The starting design is a 75-residue minibinder that rests two helices against its target, the IL-18 binding protein of Cervidpoxvirus.

Target sequence: MIKGILIFSIIYFTAVYGKNDCVKKRDLVIHVPTKQTEETILECRGTTYFKQYGYVYWIIGDNMLVNQADKNHYSENLQIPTKKTDCYNLPEAYLTLKNITEEMKHTKISCVLVDLKTPLKETIILQNIWDCFNTSSYSLP

Starting binder sequence: SSEMIEKIEDFTENYLEMKEMLKEEAMARIQEVRENGGGEEEEEKIEEIIEEYLERLEHAYKGFMSMVMQVLENQ

Co-folded model of the target and the binder:
Amino acid sequence: MIKGILIFSIIYFTAVYGKNDCVKKRDLVIHVPTKQTEETILECRGTTYFKQYGYVYWIIGDNMLVNQADKNHYSENLQIPTKKTDCYNLPEAYLTLKNITEEMKHTKISCVLVDLKTPLKETIILQNIWDCFNTSSYSLP
Amino acid sequence: SSEMIEKIEDFTENYLEMKEMLKEEAMARIQEVRENGGGEEEEEKIEEIIEEYLERLEHAYKGFMSMVMQVLENQ
């Protein structure tokens, strides 16, 4: 009888508290295509445990929003509404690069995850990424 | 259009809620520093909290503006 009461208590606590098993994960990833194309699309994917709050957006250079940038070269498409799972909000943003110039290849491009904690920021320079792909198969002493 | 206005109103409400929660977190962190007796480093800790809060506000605004501009440009 006492053993049965303890078992019921354990099951009850597990049932009541088990729904809080979500890991408090926050993450940010930029995907850059391996080859430059006429219309190159960068993907930014965020993960946040704040289900009601979370965006990703792109920055050109140090502080310029895409809507302030040259529209002949830059456009942004945010996924609205954001995708959600049981544990996470998964915002996505796409940056389209057209008529890519040498200046653009050396310009910082950043994506930012904004939620209720310190923002996450990932920054790339296209020339560095594409140089890595162009030269990686090249030489072996 | 009424769909565009509703989306912008929803983004605005969410943005205003986020600002209030960021402010409340910053104020709670400052209060914790004061209650724990930060000593000679108390002012520096509070300054760091305020700088982080302002940075969070800046990014919250930029994210909000990016969403608003997408809705406006898709009209």
């Amino acid at each position: 009888m006492i053993k049965g009461i303890l078992i019921f208590s354990i099951i009850y606590f597990t049932a009541v508290y088990g729904k809080n098993d979500c890991v408090k994960k926050r993450d940010l990833v930029i995907h850059v295509p391996t080859k430059q194309t006429e219309e190159t699309i960068l993907e930014c994917r965020g993960t946040t445990y704040f289900k009601q709050y979370g965006y990703v957006y792109w920055i050109i250079g140090d502080n310029m929003l895409v809507n302030q940038a040259d529209k002949n070269h830059y456009s942004e498409n945010l996924q609205i509404p954001t995708k959600k799972t049981d544990c996470y909000n998964l915002p996505e943003a796409y940056l389209t690069l057209k008529n890519i110039t040498e200046e653009m290849k050396h310009t910082k491009i950043s994506c930012v995850l904004v939620d209720l904690k310190t923002p996450l920021k990932e920054t790339i320079i296209l020339q560095n990424i594409w140089d890595c792909f162009n030269t990686s198969s090249y030489s072996l002493p | 259009s009424s769909e565009m206005i509703e989306k912008i109103e929803d983004f605005t409400e969410n943005y205003l809620e986020m600002k209030e929660m960021l402010k409340e977190e910053a104020m709670a962190r400052i209060q914790e520093v004061r209650e724990n007796g930060g000593g000679e480093e108390e002012e520096e800790k509070i300054e760091e909290i305020i700088e982080e809060y302002l940075e969070r506000l800046e990014h919250a605004y930029k994210g909000f503006m990016s969403m608003v501009m997408q809705v406006l440009e898709n009209q």

Every structure and binding effect described here is predicted by computation, and none has been measured in a laboratory.

On the binder's first helix, Asn14, Glu17, Met18 and Met21 gather around the target's Tyr53, with Met18, Met21 and Leu22 touching its Leu116. On the second, His59 and Lys62 meet the target's Tyr57, Met67 and Gln70 lie against its Leu78, and Glu73 forms a salt bridge with its Lys71. Each variant is made from the best design so far, the incumbent, and compared with it. Replacements are always in the binder.

What happens with Leu22→Tyr + Met67→Arg?

Prediction: Affinity is higher, and this variant becomes the incumbent. Tyr22 keeps leucine's contact with the target's Leu116 and adds a hydrogen bond to the backbone of Asp115. Arg67, like methionine, is long enough to lie along the target's Tyr55 and Leu78, though it misses Ile80 here. Some contacts elsewhere lapse, including the hydrogen bond from binder Arg56 to target Thr118. The added bond at position 22 may help, but neither replacement is tested alone.

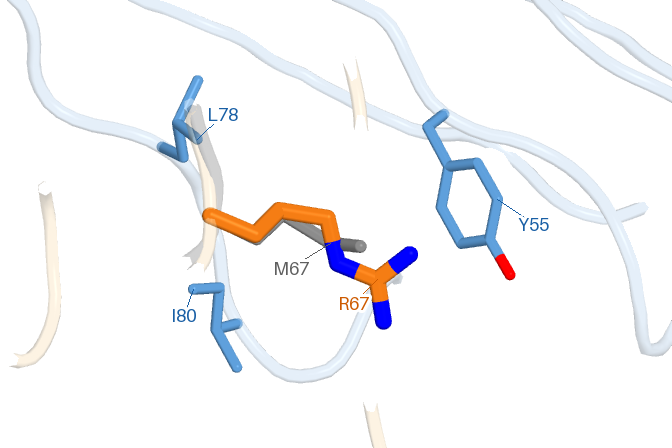
Met67→Arg beside the target's Tyr55, Leu78 and Ile80, with the old side chain gray, the new one orange and target residues blue. Only one of the repeated predictions is pictured each time, with dashes for its possible hydrogen bonds; the text goes by what most predictions agree on, which may be fewer bonds.

How does Met18→Gln fare?

Prediction: Affinity is lower. Met18 nestles among the target's Tyr53, Tyr55, Asp115 and Leu116. Glutamine keeps Tyr53 and hydrogen-bonds to Tyr55, but lets go of the others, and binder Asn14 loses its bond to the target's Gln52 backbone. Despite new contacts from binder Tyr22 and Lys62, a polar amide seems a poor substitute for methionine in this largely hydrophobic spot.

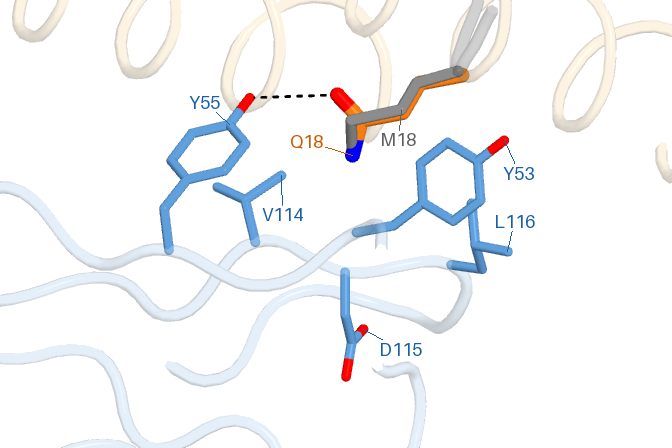
Met18→Gln among the target's Tyr53, Tyr55, Asp115 and Leu116.

What does Gly63→Ala do?

Prediction: Affinity is much higher, making this the new incumbent. Glycine only grazes the target's Tyr57, whereas alanine's methyl group sits against both Tyr57 and Val114. It probably fills a small hydrophobic gap, and alanine's greater preference for helices may also steady the binder.

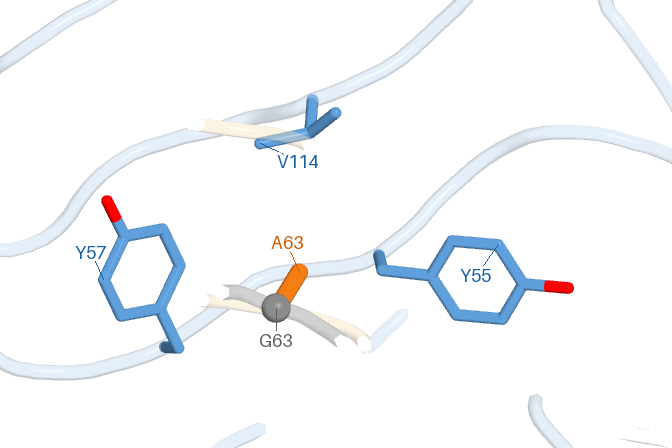
Gly63→Ala near the target's Tyr57 and Val114.

What about Ala60→Lys + Glu73→Asp?

Prediction: Affinity is far lower, and the variant cannot be placed on the target with confidence. In the incumbent, Ala60 just brushes the target's Val114, and Glu73 pairs with its Lys71. A long, charged lysine may fit badly beside valine, or the shorter aspartate may fall short of Lys71, but the new contacts are unknown.

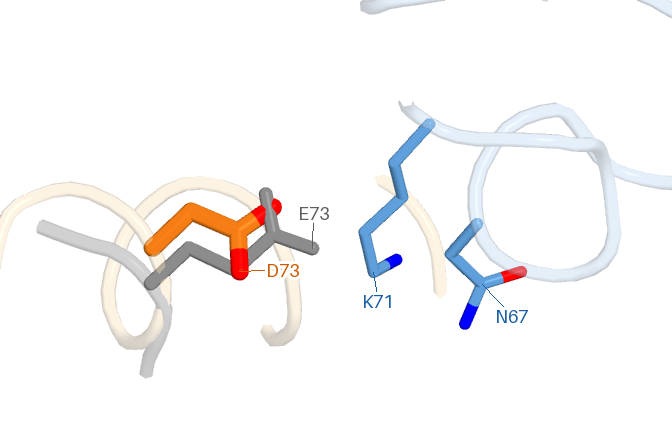
Glu73→Asp near the target's Asn67 and Lys71.

Where does Glu17→Trp + Arg56→Val lead?

Prediction: The variant has much lower affinity. Glu17 hydrogen-bonds to the target's Tyr53, while tryptophan leaves that ring for Gln52 and Leu116. Arg56, which now bonds to the target's Leu116 backbone and lies against Lys117, gives way to a short valine that touches only Pro119. Binder Asn14 and Met18 also lose packing on Tyr55, and Met21 on Tyr53, suggesting that the first helix sits less snugly.

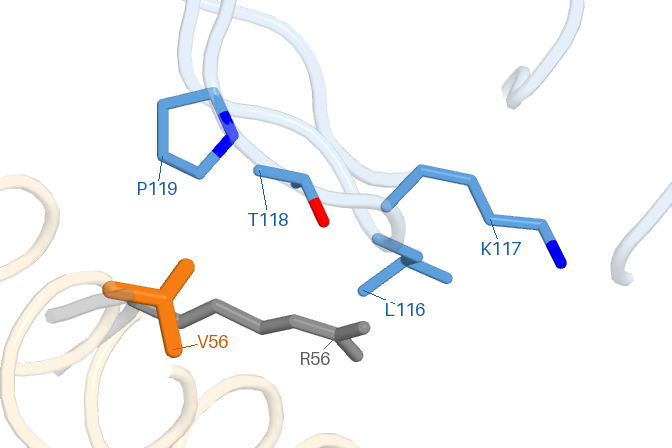
Arg56→Val beside the target's Leu116, Lys117, Thr118 and Pro119.

And Glu25→Gln?

Prediction: Affinity comes out lower. Glu25 hardly reaches the target's Leu116, while glutamine hydrogen-bonds to its backbone, and binder Arg56 gains a bond to target Thr118. These contacts do not explain the loss. The negative charge may matter, since Glu25 pairs with the target's Lys117 in the starting design.

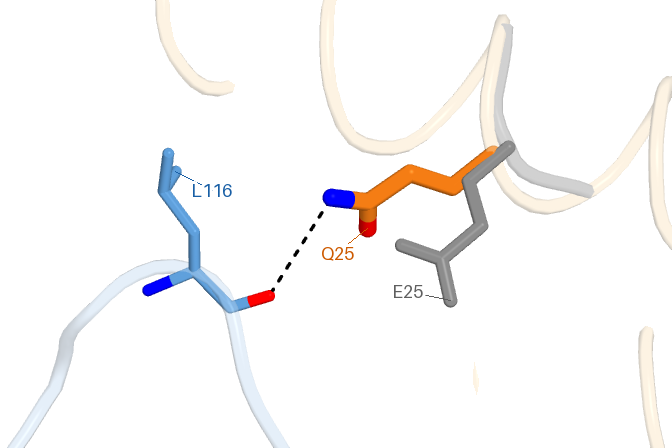
Glu25→Gln next to the target's Leu116.

What follows from Lys62→Tyr + Met69→His?

Prediction: Much lower affinity follows, with no reliable binding arrangement. The incumbent's Lys62 stretches across the target's Tyr57 and Leu65, and Met69 rests on its Asn67. Both flexible chains become rigid rings, which may adapt less well to these surfaces, though either could be responsible.

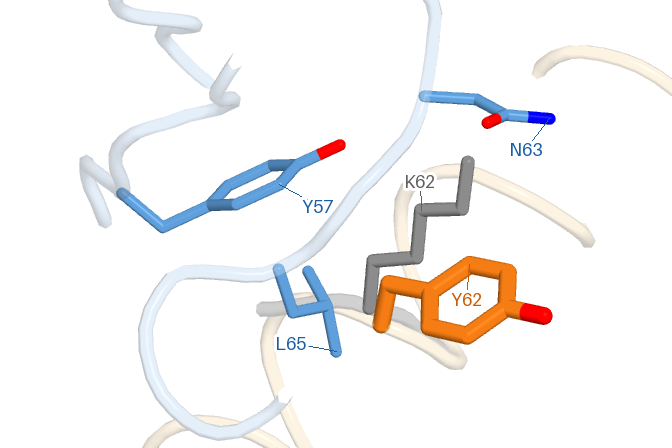
Lys62→Tyr, laid onto the earlier design's pose, near the target's Tyr57, Asn63 and Leu65.

How does Lys62→Ser + Arg67→Lys compare?

Prediction: Affinity is far lower. Ser62 still touches the target's Tyr57 but no longer reaches Leu65. Arg67 spans the target's Tyr55 and Ile80 in the incumbent, and lysine keeps only Tyr55. Both replacements shorten a side chain, so lost hydrophobic contact is a plausible cause.

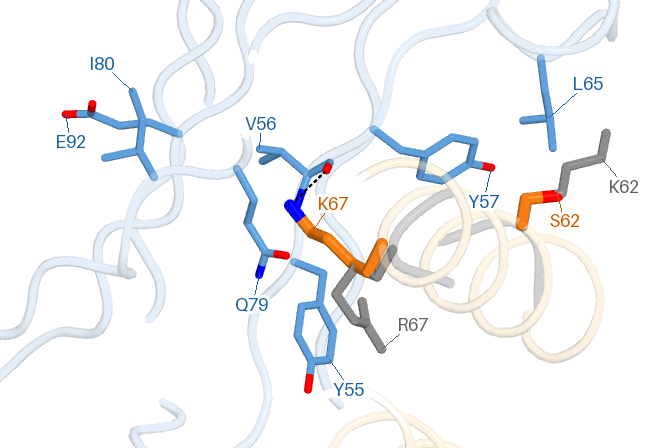
Lys62→Ser + Arg67→Lys with the target's Tyr55, Tyr57, Leu65 and Ile80.

What is the effect of Ser66→Trp + Gln70→His?

Prediction: This pair gives much lower affinity. Ser66 only skims the target, while tryptophan presses against its Asn67, Glu76 and Leu78 and hydrogen-bonds to Glu76. His70 keeps glutamine's packing on the target's Asn77 and Leu78 but loses the bond to the Leu78 backbone. Meanwhile, binder Ala63, Arg67 and Met69 part from target Val114, Ile80 and Asn67, respectively. The bulky indole may win its own contacts by prying its neighbours away.

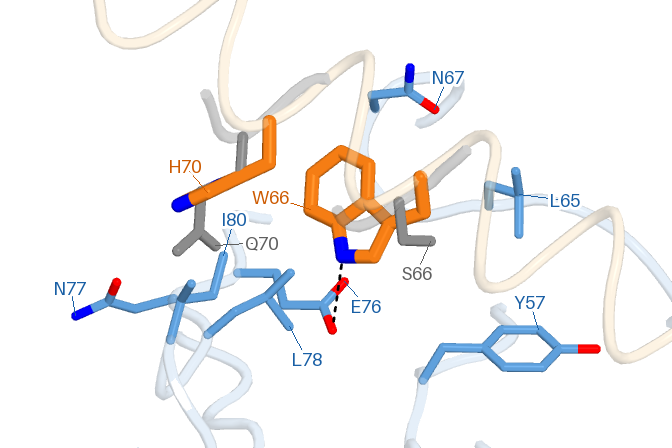
Ser66→Trp + Gln70→His near the target's Asn67, Glu76, Asn77 and Leu78.

What comes of Tyr22→Arg + Ala63→Val?

Prediction: Affinity is far lower, and how the variant would sit is uncertain. It gives up the tyrosine that engages the target's Asp115 backbone and Leu116, and puts a branched side chain where alanine meets the target's Tyr57 and Val114. A gap that suits a methyl group may be too tight for valine, although arginine could equally be at fault.

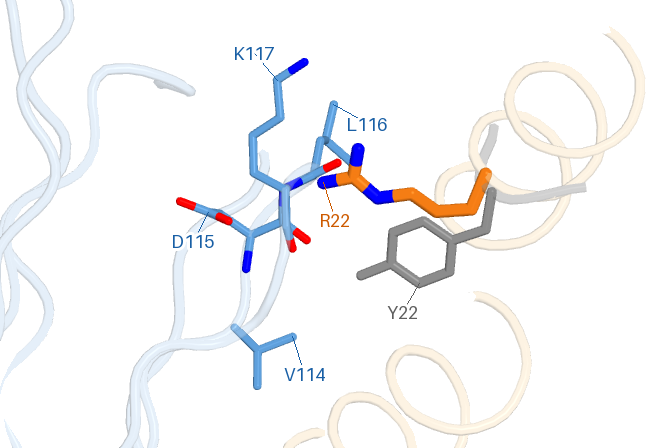
Tyr22→Arg, laid onto the earlier design's pose, near the target's Asp115, Leu116 and Lys117.

How about Arg56→Tyr + Arg67→Lys?

Prediction: Affinity is lower. Tyr56 lies along the target's Lys117, Thr118 and Pro119 and hydrogen-bonds to Thr118, but gives up arginine's bond to the Leu116 backbone. Lys67 keeps the target's Tyr55 and bonds to its Val56 backbone, yet again misses Ile80. The contacts surrendered may be worth more than those gained.

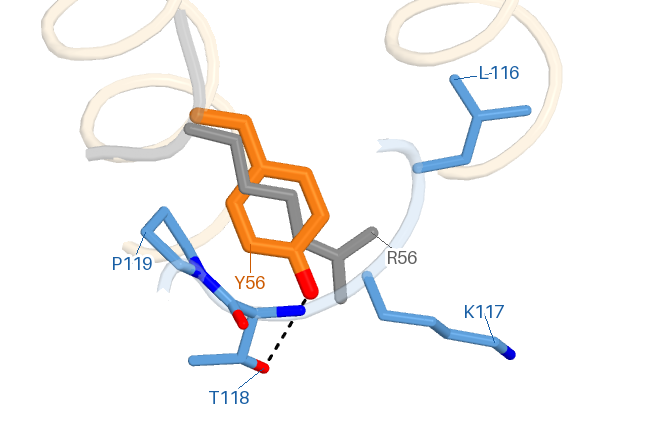
Arg56→Tyr along the target's Leu116, Lys117, Thr118 and Pro119.

What does Met18→Arg + His59→Met bring?

Prediction: It brings much lower affinity and no dependable model of the complex. Arginine introduces a charge where Met18 sits among the target's Tyr53, Tyr55 and Leu116, a site where glutamine also fares poorly. His59 hydrogen-bonds to the target's Tyr57 and touches Val112 and Pro119, and methionine lacks its polar ring. Either loss could matter.

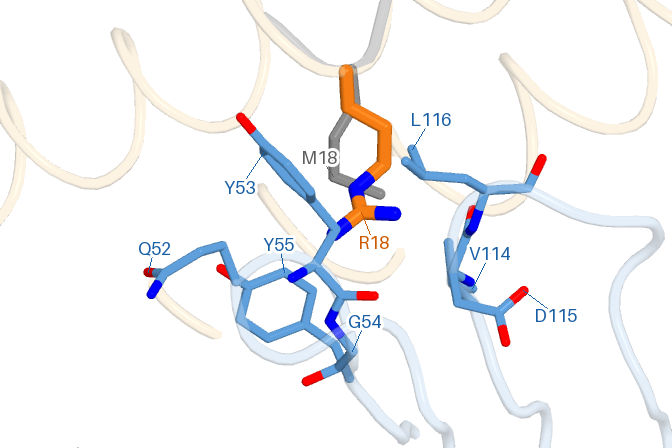
Met18→Arg, laid onto the earlier design's pose, among the target's Tyr53, Tyr55, Asp115 and Leu116.

What happens with Tyr22→Glu + Met69→Val?

Prediction: Affinity is far lower, with the binder's placement in doubt. Glutamate replaces the ring resting on the target's Leu116 and may be repelled by its Asp115. Valine is shorter than the methionine that reaches the target's Asn67, and less suited to a helix. The two effects cannot be separated.

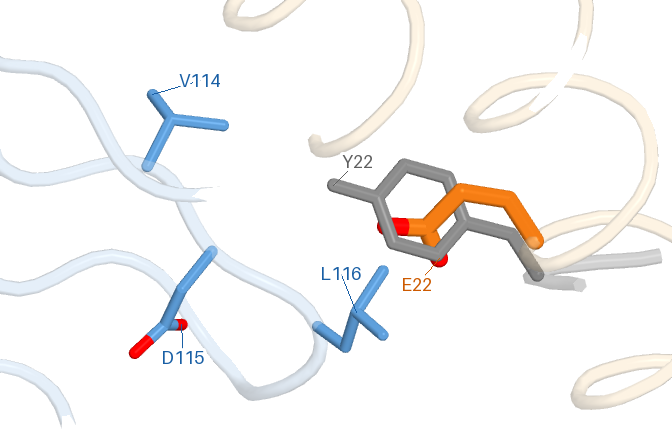
Tyr22→Glu near the target's Val114, Asp115 and Leu116.

How does His59→Met + Ala60→Tyr turn out?

Prediction: Affinity is much lower. Met59 keeps the target's Pro119 but loses Val112, and bonds to Tyr57 through its own backbone. Tyr60 reaches the target's Tyr55 and Val114, where alanine hardly touches, but binder Ala63 loses Val114 and Arg56 loses Lys117. As with lysine, a large residue at position 60 may crowd the interface, though losing histidine could also account for the result.

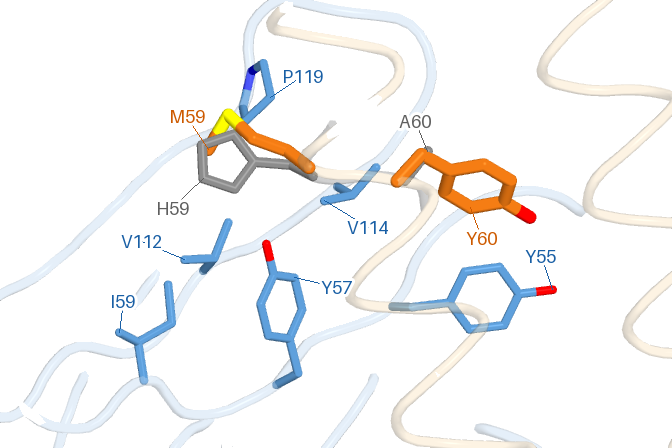
His59→Met + Ala60→Tyr with the target's Tyr55, Tyr57, Val112, Val114 and Pro119.

What does His59→Arg do?

Prediction: The result is far lower affinity, without a trustworthy bound structure. This replacement stands alone, so the loss traces to position 59. Histidine's compact ring can hydrogen-bond to the target's Tyr57 while fitting against Val112 and Pro119. Arginine is probably too long or too charged for that niche, and both methionine variants also fit a preference for histidine.

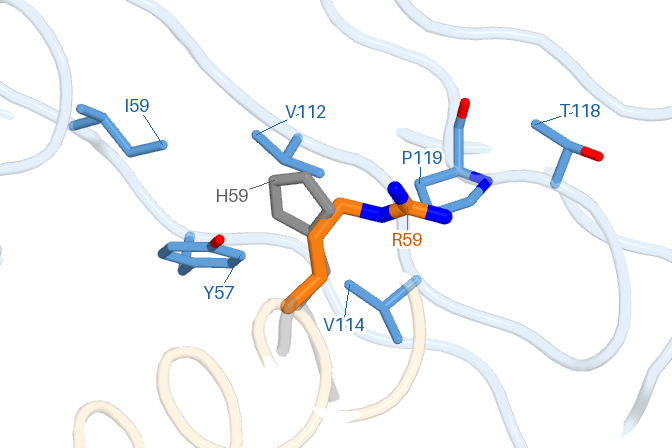
His59→Arg, laid onto the earlier design's pose, near the target's Tyr57, Val112 and Pro119.

What about Glu58→Lys + Gln70→Tyr?

Prediction: Affinity is higher, and the variant takes over as incumbent. Tyr70 keeps glutamine's packing on the target's Asn77 and Leu78, extends it to Ile80, and trades the bond to the Leu78 backbone for one to Asn77. Position 58 has no lasting target contact with either residue. The broad ring is therefore the likelier contributor, though an indirect effect of the charge reversal cannot be excluded.

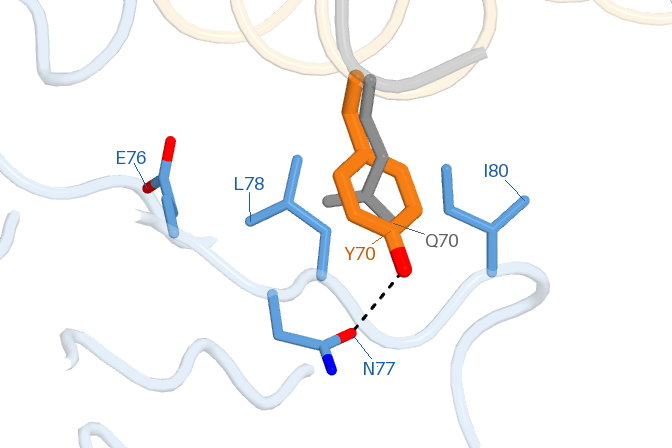
Gln70→Tyr beside the target's Asn77, Leu78 and Ile80.

That variant is the best overall, carrying Leu22→Tyr + Glu58→Lys + Gly63→Ala + Met67→Arg + Gln70→Tyr. Its predicted affinity is much higher than the starting design's, and its interface is modelled with confidence.

Final binder sequence: SSEMIEKIEDFTENYLEMKEMYKEEAMARIQEVRENGGGEEEEEKIEEIIEEYLERLKHAYKAFMSRVMYVLENQ

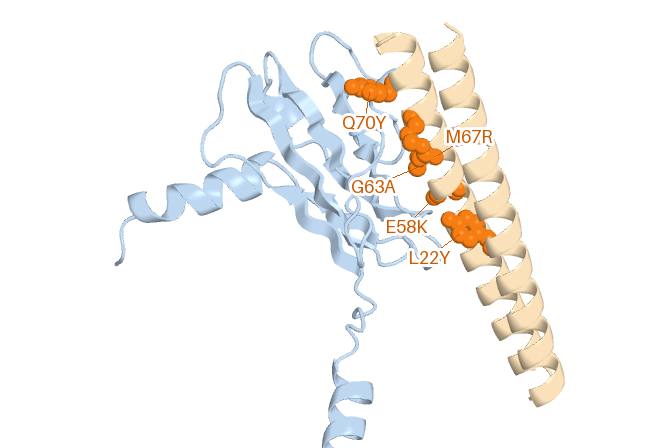
The whole final complex, with the target pale blue, the binder pale orange and side chains that differ from the start shown as orange spheres.

What does this target want from a binder? The predictions favor close, uncrowded packing around its Tyr53, Tyr55 and Tyr57. The clearest evidence, from single replacements, supports alanine at binder position 63 against Tyr57 and Val114, histidine at 59 beside Tyr57, Val112 and Pro119, hydrophobic methionine at 18 among Tyr53, Tyr55 and Leu116, and glutamate at 25.

Paired replacements suggest, less firmly, tyrosines at binder positions 22 and 70, which combine packing with hydrogen bonds, and long side chains at Arg56, Lys62, Arg67 and Met69. Binder Asn14, Glu17 and Glu73 supply polar links to the target's Tyr55, Tyr53 and Lys71, respectively.

The predictions disfavor polar or charged residues at binder position 18 and arginine at 59. More tentatively, they argue against charge at 22 and bulk at 60, 63 or 66, where a larger side chain may cost its neighbours more contact than it gains.